Reshaping a minibinder against a sensor histidine kinase

The target, a PAS/PAC sensor hybrid histidine kinase from Caballeronia humi: MHGGKVTGASDGVGMGARFIVTLPTTRAAATENADPTEPAKQPVRRLRVLVVDDNHDAAESLAMILHEHEVQCAFDGEAALAKAEEFHPDVVILDIGLPGINGYELARRLRALPVTANAVLAALSGFGAPEDRARSSEAGCEQHFVKPVNPQTLIDFLRDNATKLTL

The starting binder, 77 residues long: SPPPPPTAEEMRELGRQAYEIVLRYRDYPRPFFMPAEAGGQWYPALVYREGGRWVVDVIKSAEKRRRARRLYRRLRQ

A model of the two together, with the target as the first chain:
């Protein structure tokens, strides 16, 4: 009994779903909804963002959500260090629970590299106790997010940092 | 192993979100990605216009992510 329609289908196991949406015919000026992605009148600076997570699906899905920025993924600490040297990230979002070089050690090594010494480092962790947050802060992380992290929280975090870097 | 297809309840949850996303952002002129949630998990969804209709493509596989990235770039040209 609504004026719009949604039809959806799944493409099969592992393929997700596709929805076709038709809106009702309405007047041109319709909504109070602010567009949270509405660009400012002047260009918003695109950040170079390095996402470090050994879970490939998690890293790549986050990169898609952060699409308004330039995003690269690394799936372990050694790859992250190598990519940082070439990519020169403005922001590194790193999982603490990496195999091999753990995320705290990765953060310390990034702070020691000239190209990332001033990059914004954000930790993703399964742990949020005060001692876990203190460890990330001591390693040079400016933020500590507890998984599962709301993707909008990361979008907002980057938007705030893009605004600061533009100034 | 690949994840199972969405359940009927998950399809309803995603369908409601797809409609709400389109309704909220119908004036946004470009394709975009949004998170969509079902069954306690989130997935990227590509949102774009095709003719007089909106498409919300919820992505759960690497192959669909690659296709979605290519389509996104094409639509922005």
């Amino acid at each position: 009994m609504h004026g719009g329609k949604v039809t959806g289908a799944s493409d099969g196991v592992g393929m997700g779903a596709r929805f076709i949406v038709t809106l009702p015919t309405t007047r041109a000026a319709a909504t109070e909804n602010a567009d949270p992605t509405e660009p400012a009148k002047q260009p918003v600076r695109r950040l170079r963002v390095l996402v470090v997570d050994d879970n490939h699906d998690a890293a790549e899905s986050l990169a898609m959500i952060l699409h308004e920025h330039e995003v690269q993924c690394a799936f372990d600490g050694e790859a992250a260090l190598a990519k940082a040297e070439e990519f020169h990230p403005d922001v590194v979002i790193l999982d603490i629970g990496l195999p091999g070089i753990n995320g705290y050690e990765l953060a310390r090594r990034l702070r020691a590299l000239p190209v990332t010494a001033n990059a914004v480092l954000a930790a993703l962790s399964g742990f949020g106790a005060p001692e876990d947050r203190a460890r990330s802060s001591e390693a040079g992380c400016e933020q500590h997010f507890v998984k599962p992290v709301n993707p909008q929280t990361l979008i907002d975090f980057l938007r705030d940092n893009a605004t600061k870097l533009t100034l | 192993s690949p994840p199972p297809p969405p359940t009927a309840e998950e399809m309803r949850e995603l369908g409601r979100q797809a409609y709400e996303i389109v309704l909220r952002y119908r004036d946004y002129p470009r394709p975009f990605f949004m998170p969509a949630e079902a069954g306690g998990q989130w997935y990227p969804a590509l949102v774009y216009r095709e003719g007089g209709r909106w498409v919300v493509d919820v992505i759960k596989s690497a192959e669909k992510r690659r296709r979605a990235r290519r389509l996104y770039r094409r639509l922005r040209q």

The binder's third strand pairs with the target's Ala17–Val21 strand, and its first helix covers target Phe19. Its other strands and second helix meet a target helix bearing Asp57, Glu60, Met64 and Ile65. All structures and outcomes here are computer predictions, not measurements. Each trial makes swaps in the best design so far and is compared with it; residues are the binder's unless marked as the target's.

Is Tyr28→Phe + Pro44→Gln + Arg53→Glu worth pursuing? Result: No, predicted binding is far worse, with no reliable pose. Tyr28 lay against target Asp35 and Thr37, Arg53 against target Ile20, and Pro44 against target Ser61, Met64 and Ile65, a largely greasy patch that may suit glutamine poorly.

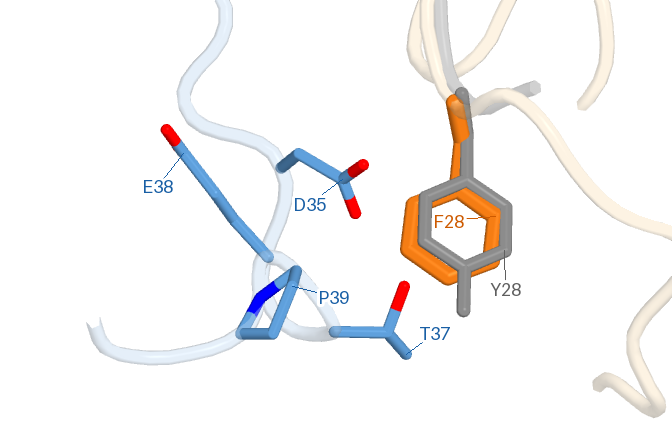
Tyr28→Phe on the earlier pose near target Asp35 and Thr37, with old side chain gray, new orange and target blue. Only one of the repeated predictions is pictured each time, with dashes for its possible hydrogen bonds; a bond that most other predictions lack is treated as absent in the text.

Does Pro44→Arg + Val58→Ala + Arg69→Lys improve or spoil binding? Result: It is predicted to spoil it badly, leaving placement uncertain. Val58 touched target Phe19, and Arg69 hydrogen-bonded to target Glu60's backbone. Arginine at 44 may be too large and charged for proline's spot.

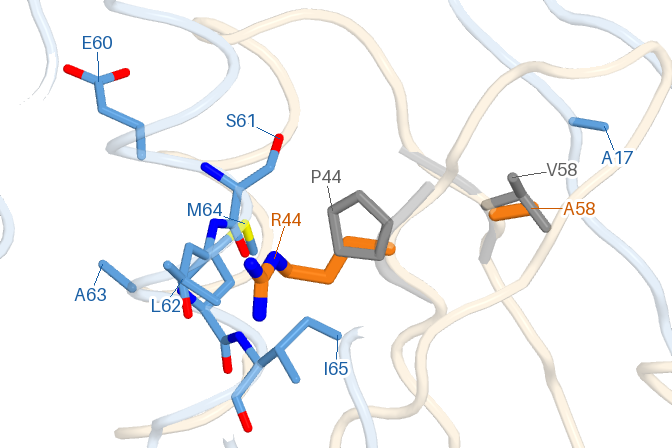
Pro44→Arg + Val58→Ala on the earlier pose, near target Ala17, Ser61 and Met64.

Judge Met11→Gln + Leu23→Gln + Trp42→Tyr + Arg65→His: does binding drop? Result: Yes, the prediction drops steeply, and no convincing pose emerges. Leu23 was peripheral, but Met11 covered target Ala17 and Phe19, Trp42 met target Ile65 and Pro151, and Arg65 salt-bridged target Asp57. Any of these losses could matter.

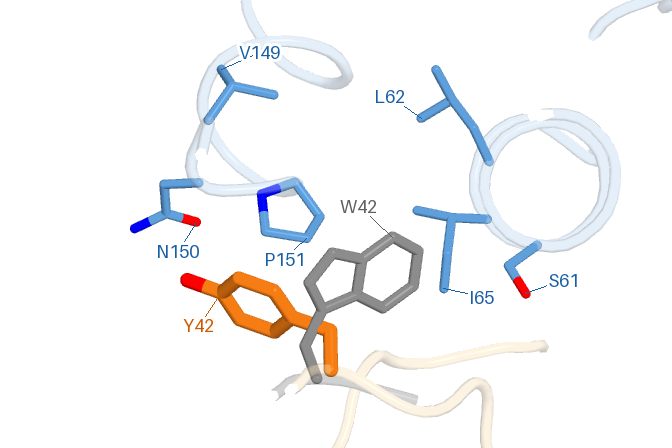
Trp42→Tyr on the earlier pose, near target Ile65 and Pro151.

Does Pro6→Gly + Met34→Phe + Lys64→Tyr make a better binder? Result: No, the two are predicted to be on par. Positions 6 and 34 scarcely engage the target either way. Tyr64 keeps lysine's contact with target Met15 but loses its salt bridge to target Asp11, which therefore seems dispensable.

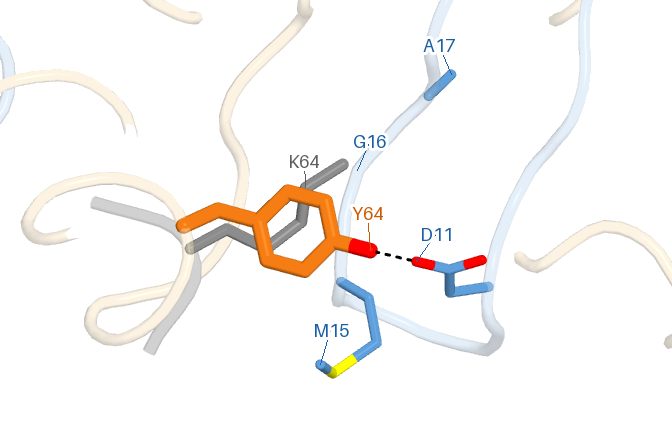
Lys64→Tyr beside target Asp11 and Met15.

Would Pro44→Ala + Arg65→Lys + Tyr72→His disrupt binding? Result: Yes, predicted binding is worse, and the pose is doubtful. Tyr72 rested on target His67. Lysine retains the charge that faced target Asp57, and alanine is small and nonpolar, so exact shape may matter too.

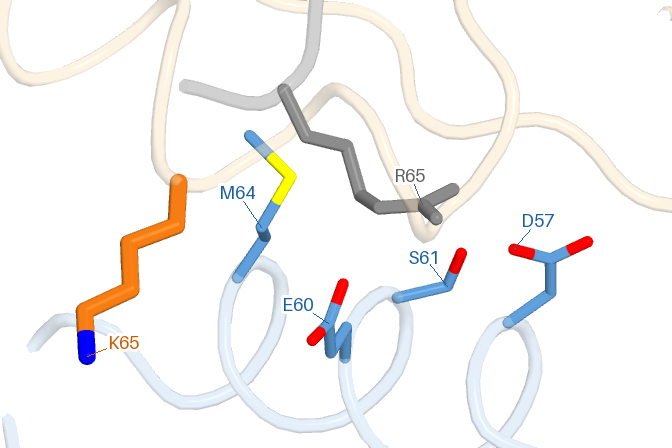
Arg65→Lys on the earlier pose, near target Asp57 and Glu60.

Is Phe33→Leu + Lys60→Arg + Tyr72→Ser worth pursuing? Result: No, it is expected to bind far worse, without a dependable pose. Lys60 touched target Gly16. Phe33 and Tyr72 both met target His67, and removing both rings plausibly strips that residue of cover.

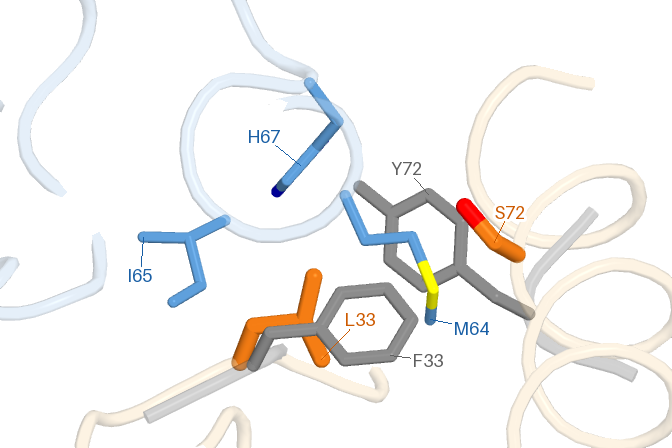
Phe33→Leu + Tyr72→Ser near target Met64 and His67.

Does Phe32→Ser + Pro44→Lys + Lys60→Arg + Arg65→Glu help or harm? Result: It harms predicted binding severely, and the pose is unresolved. Phe32 had no steady target contact. Glu65 would bring negative charge toward target Asp57 and Glu60, while Lys44 would put a charge against target Met64 and Ile65.

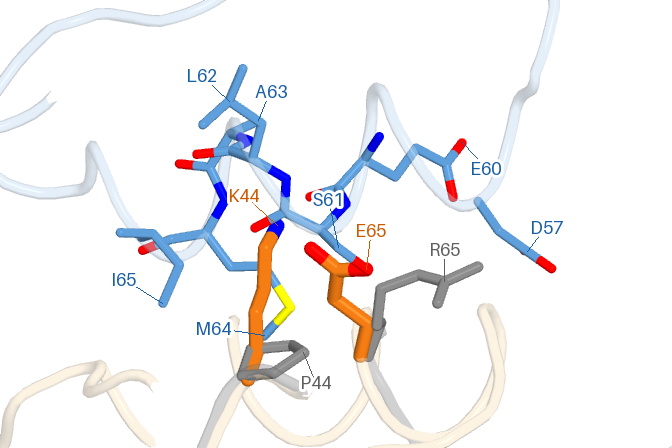
Arg65→Glu + Pro44→Lys on the earlier pose, near target Asp57, Glu60 and Met64.

Judge Gly15→Ala + Tyr28→Arg + Val58→Ala + Arg69→Leu: does binding drop? Result: No, predicted binding climbs, and all four swaps carry forward. Ala15 settles against target Val6 and Phe19, which glycine only grazed. Arg28 trades tyrosine's contacts for a salt bridge with target Glu68. Leu69 gives up a hydrogen bond but stays on target Met64, a natural partner for a greasy side chain. Ala58 leaves target Phe19 yet keeps its backbone pairing, suggesting it was not the main trouble in the second trial.

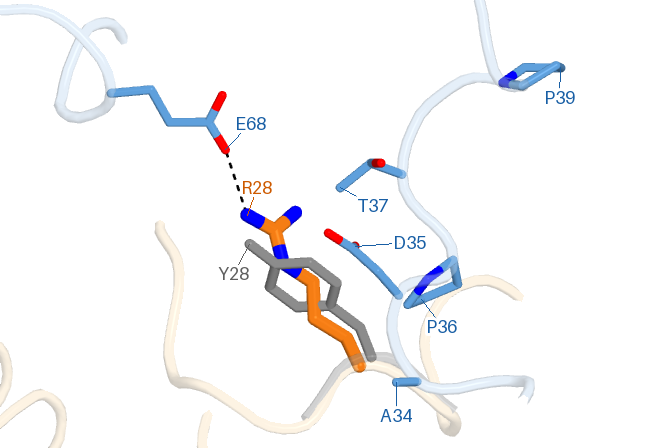
Tyr28→Arg with target Asp35, Thr37 and Glu68.

Does Asp27→Glu + Pro44→His + Val56→Ala make a better binder? Result: No, a far poorer one in the model, with no trustworthy pose. Asp27 hardly reached the target. Val56 paired with target Phe19 through its backbone, and alanine favors strands less. Pro44 is again replaced, though never alone.

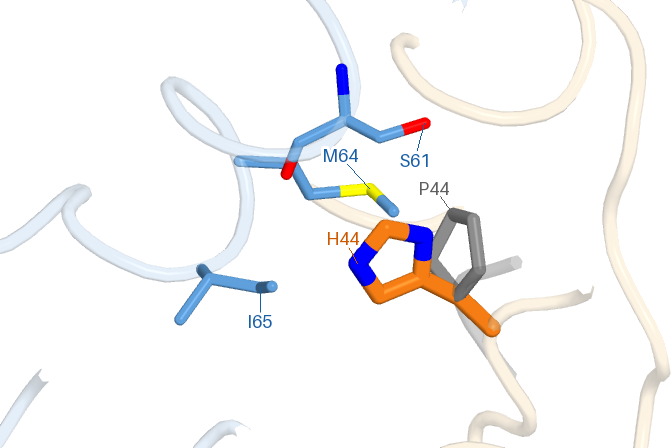
Pro44→His near target Ser61, Met64 and Ile65.

Would Pro3→Met + Met11→His + Arg65→Leu disrupt binding? Result: Yes, heavily, by prediction, and the placement is unreliable. Pro3 lay on target Gly14. Histidine may fit poorly where flexible Met11 covered target Phe19, and leucine cannot replace Arg65's salt bridges to target Asp57 and Glu60.

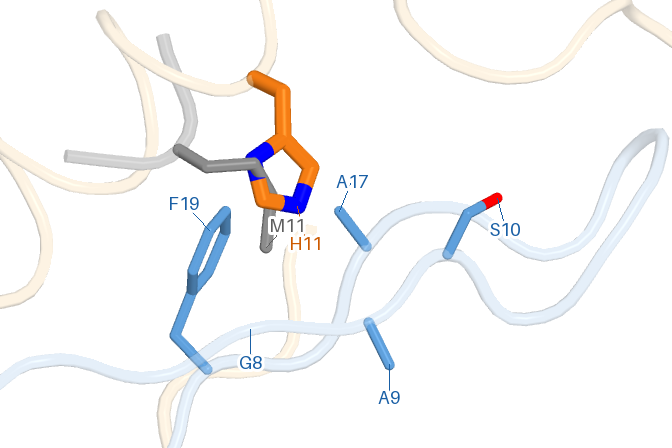
Met11→His near target Ala9, Ala17 and Phe19.

Is Pro6→Phe + Leu23→Arg + Ala68→Met worth pursuing? Result: Yes, it is predicted to bind better and becomes the best design so far. Phe6 lies on target Gly16 and Ala17, small residues that leave room for a ring, and Lys60 gains a backbone hydrogen bond to target Met15. Arg23 and Met68 only brush the target, so Phe6 is the likeliest contributor.

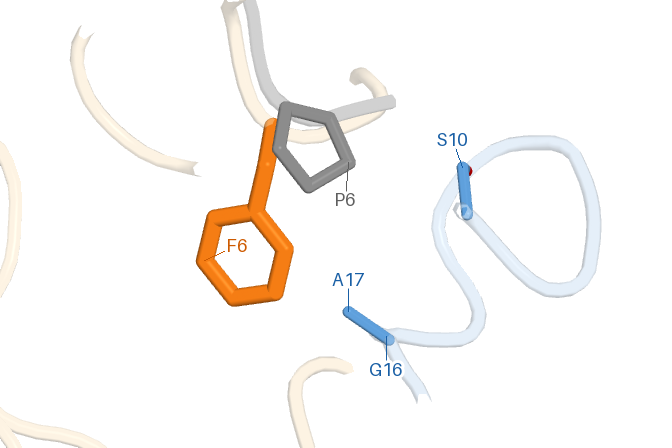
Pro6→Phe beside target Gly16 and Ala17.

Does Pro4→Leu + Ala18→Tyr + Lys60→Val improve or spoil binding? Result: It spoils the predicted binding. Position 4 stays marginal, and Tyr18 touches target Phe19 as alanine did. Val60 meets target Gly16 but loses the backbone bond to target Met15, perhaps because its branched side chain reshapes the loop.

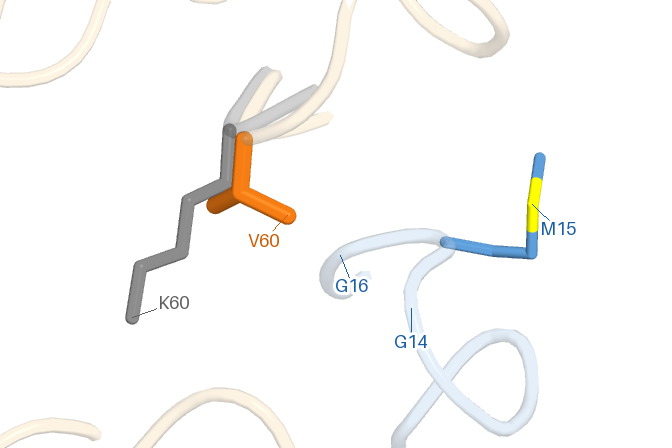
Lys60→Val beside target Met15 and Gly16.

Judge Pro3→Thr + Ala18→Tyr + Val22→Trp: does binding drop? Result: Yes, sharply, in the model. Thr3 preserves proline's contacts. Trp22 keeps target Leu23 but loses target Val21, and Tyr19 slips off target Leu23. Two added rings may crowd the first helix away from the target strand.

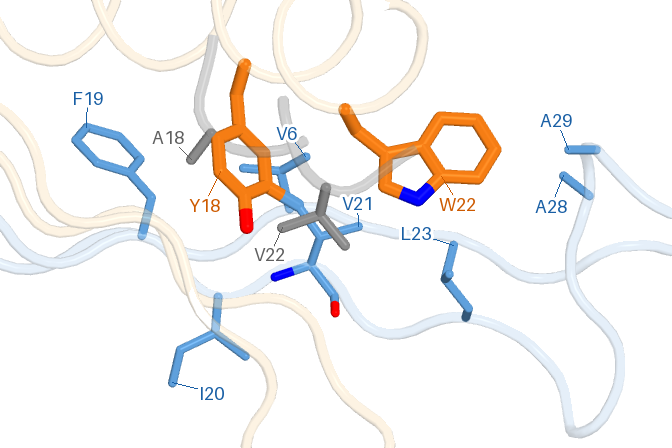
Val22→Trp + Ala18→Tyr near target Phe19, Val21 and Leu23.

Does Ala15→Phe + Tyr19→Asn + Arg23→Trp + Pro35→Phe make a better binder? Result: No, it is expected to be much poorer. Tyr19 spanned target Gly4, Val6, Val21 and Leu23, a hydrophobic surface that short, polar asparagine hardly reaches. Trp23 gains target Leu23, Phe15 adds no partner, and Phe35 loses target Ile155.

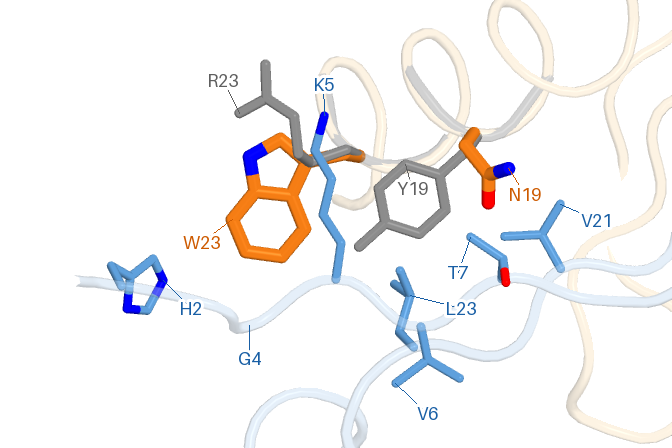
Tyr19→Asn + Arg23→Trp near target Val6, Val21 and Leu23, with the old binder laid onto the new pose.

Would Ala15→Ser + Tyr19→Lys + Ala58→Asp + Arg65→Tyr disrupt binding? Result: Yes, the predicted loss is large. Ser15 and Asp58 keep their predecessors' contacts, but Lys19 retains only target Val6, and Tyr65 forms neither salt bridge. Both sides of the interface appear weakened.

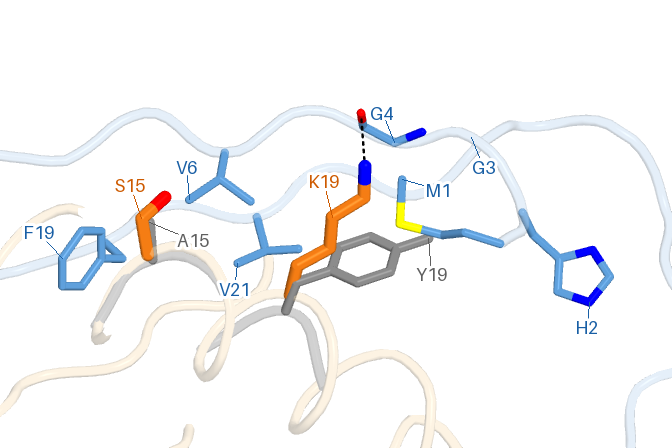
Tyr19→Lys + Ala15→Ser near target Val6, Phe19 and Val21.

Is Phe6→Gln + Arg23→Gln + Arg26→Thr worth pursuing? Result: No, modelled binding is worse. Gln6 hydrogen-bonds to target Gly16 but leaves target Ala17, so the ring may be missed. Gln23 reaches target Arg27, and Thr26 adds target Ala29 and Ala30; these contacts do not explain the decline.

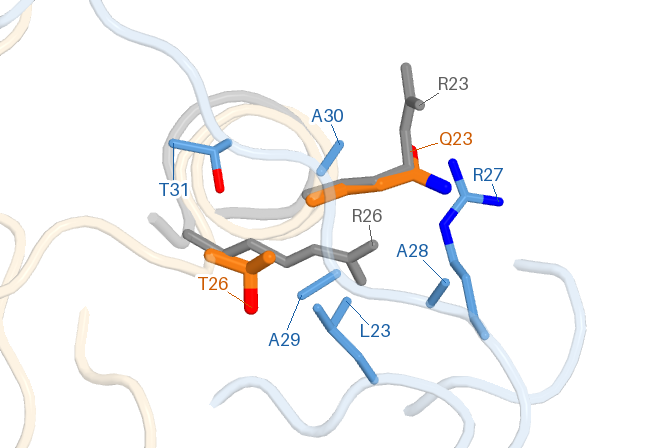
Arg26→Thr + Arg23→Gln near target Leu23, Arg27 and Ala29.

Does Tyr19→Thr + Asp57→Tyr + Arg65→His help or harm? Result: It greatly harms predicted binding. Tyr57 replaces a like-charge encounter with target Asp11 by a hydrogen bond. However, Thr19 only skims tyrosine's former patch, and His65 lacks both salt bridges, which probably outweighs that gain.

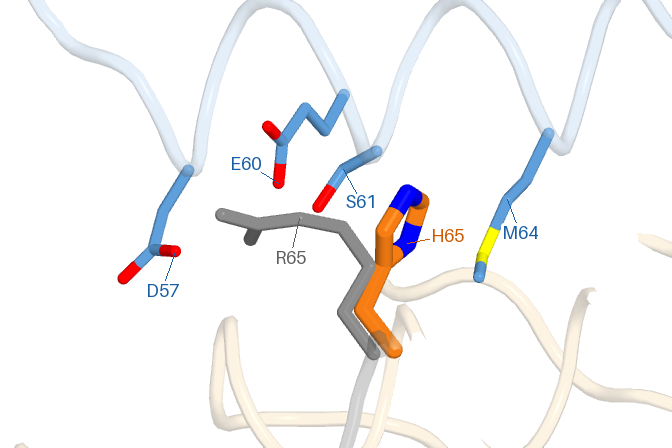
Arg65→His near target Asp57, Glu60 and Met64.

Judge Met34→His + Asp57→Glu + Tyr72→Phe: does binding drop? Result: No, predicted binding rises, and these swaps are kept. Glu57, one carbon longer than aspartate, forms a salt bridge with target Arg18, although it remains near target Asp11. His34 still only grazes target Ile65, and Phe72 stays on target His67, making the new bridge the most plausible cause.

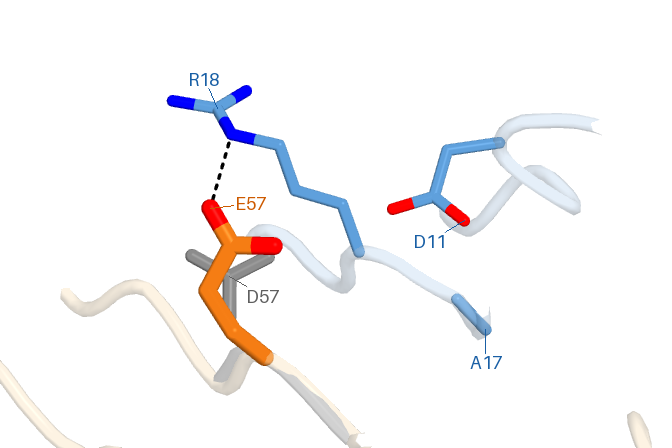
Asp57→Glu with target Asp11 and Arg18.

That last variant is the best overall, with a confidently modelled interface and far better predicted binding than the start: SPPPPFTAEEMRELARQAYEIVRRYRDRPRPFFHPAEAGGQWYPALVYREGGRWVVEAIKSAEKRRRMLRLFRRLRQ

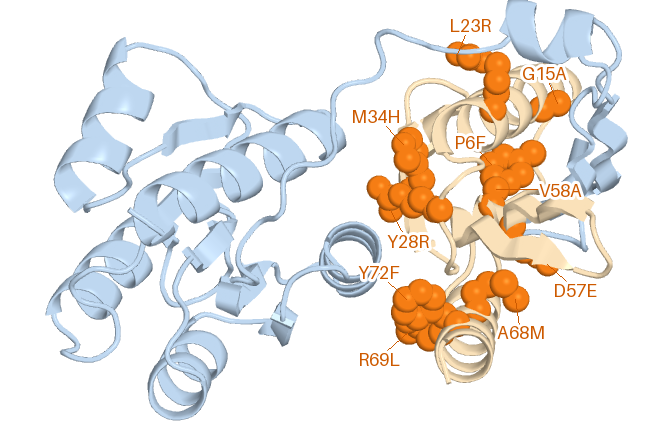
The final complex, target pale blue and binder pale orange, with side chains changed from the start as orange spheres.

What does this target want? The predictions favor backbone pairing of binder residues 54, 56 and 58 with the target's Ala17–Val21 strand, under a hydrophobic cover: Phe6, Met11, broad Tyr19, and compact Ala15, Ala18 and Val22. Around target Met64, Ile65, His67 and Pro151, they favor Pro44, Leu69 and rings at 33, 42 and 72. They also favor complementary charges: Arg65 for target Asp57 and Glu60, Arg28 for target Glu68, and Glu57 for target Arg18.

They argue against replacing Pro44, Arg65, Tyr19 or Met11, and against bulky rings at 18 and 22. Because swaps always came in groups, these preferences remain inferences, firmest where a pattern recurs.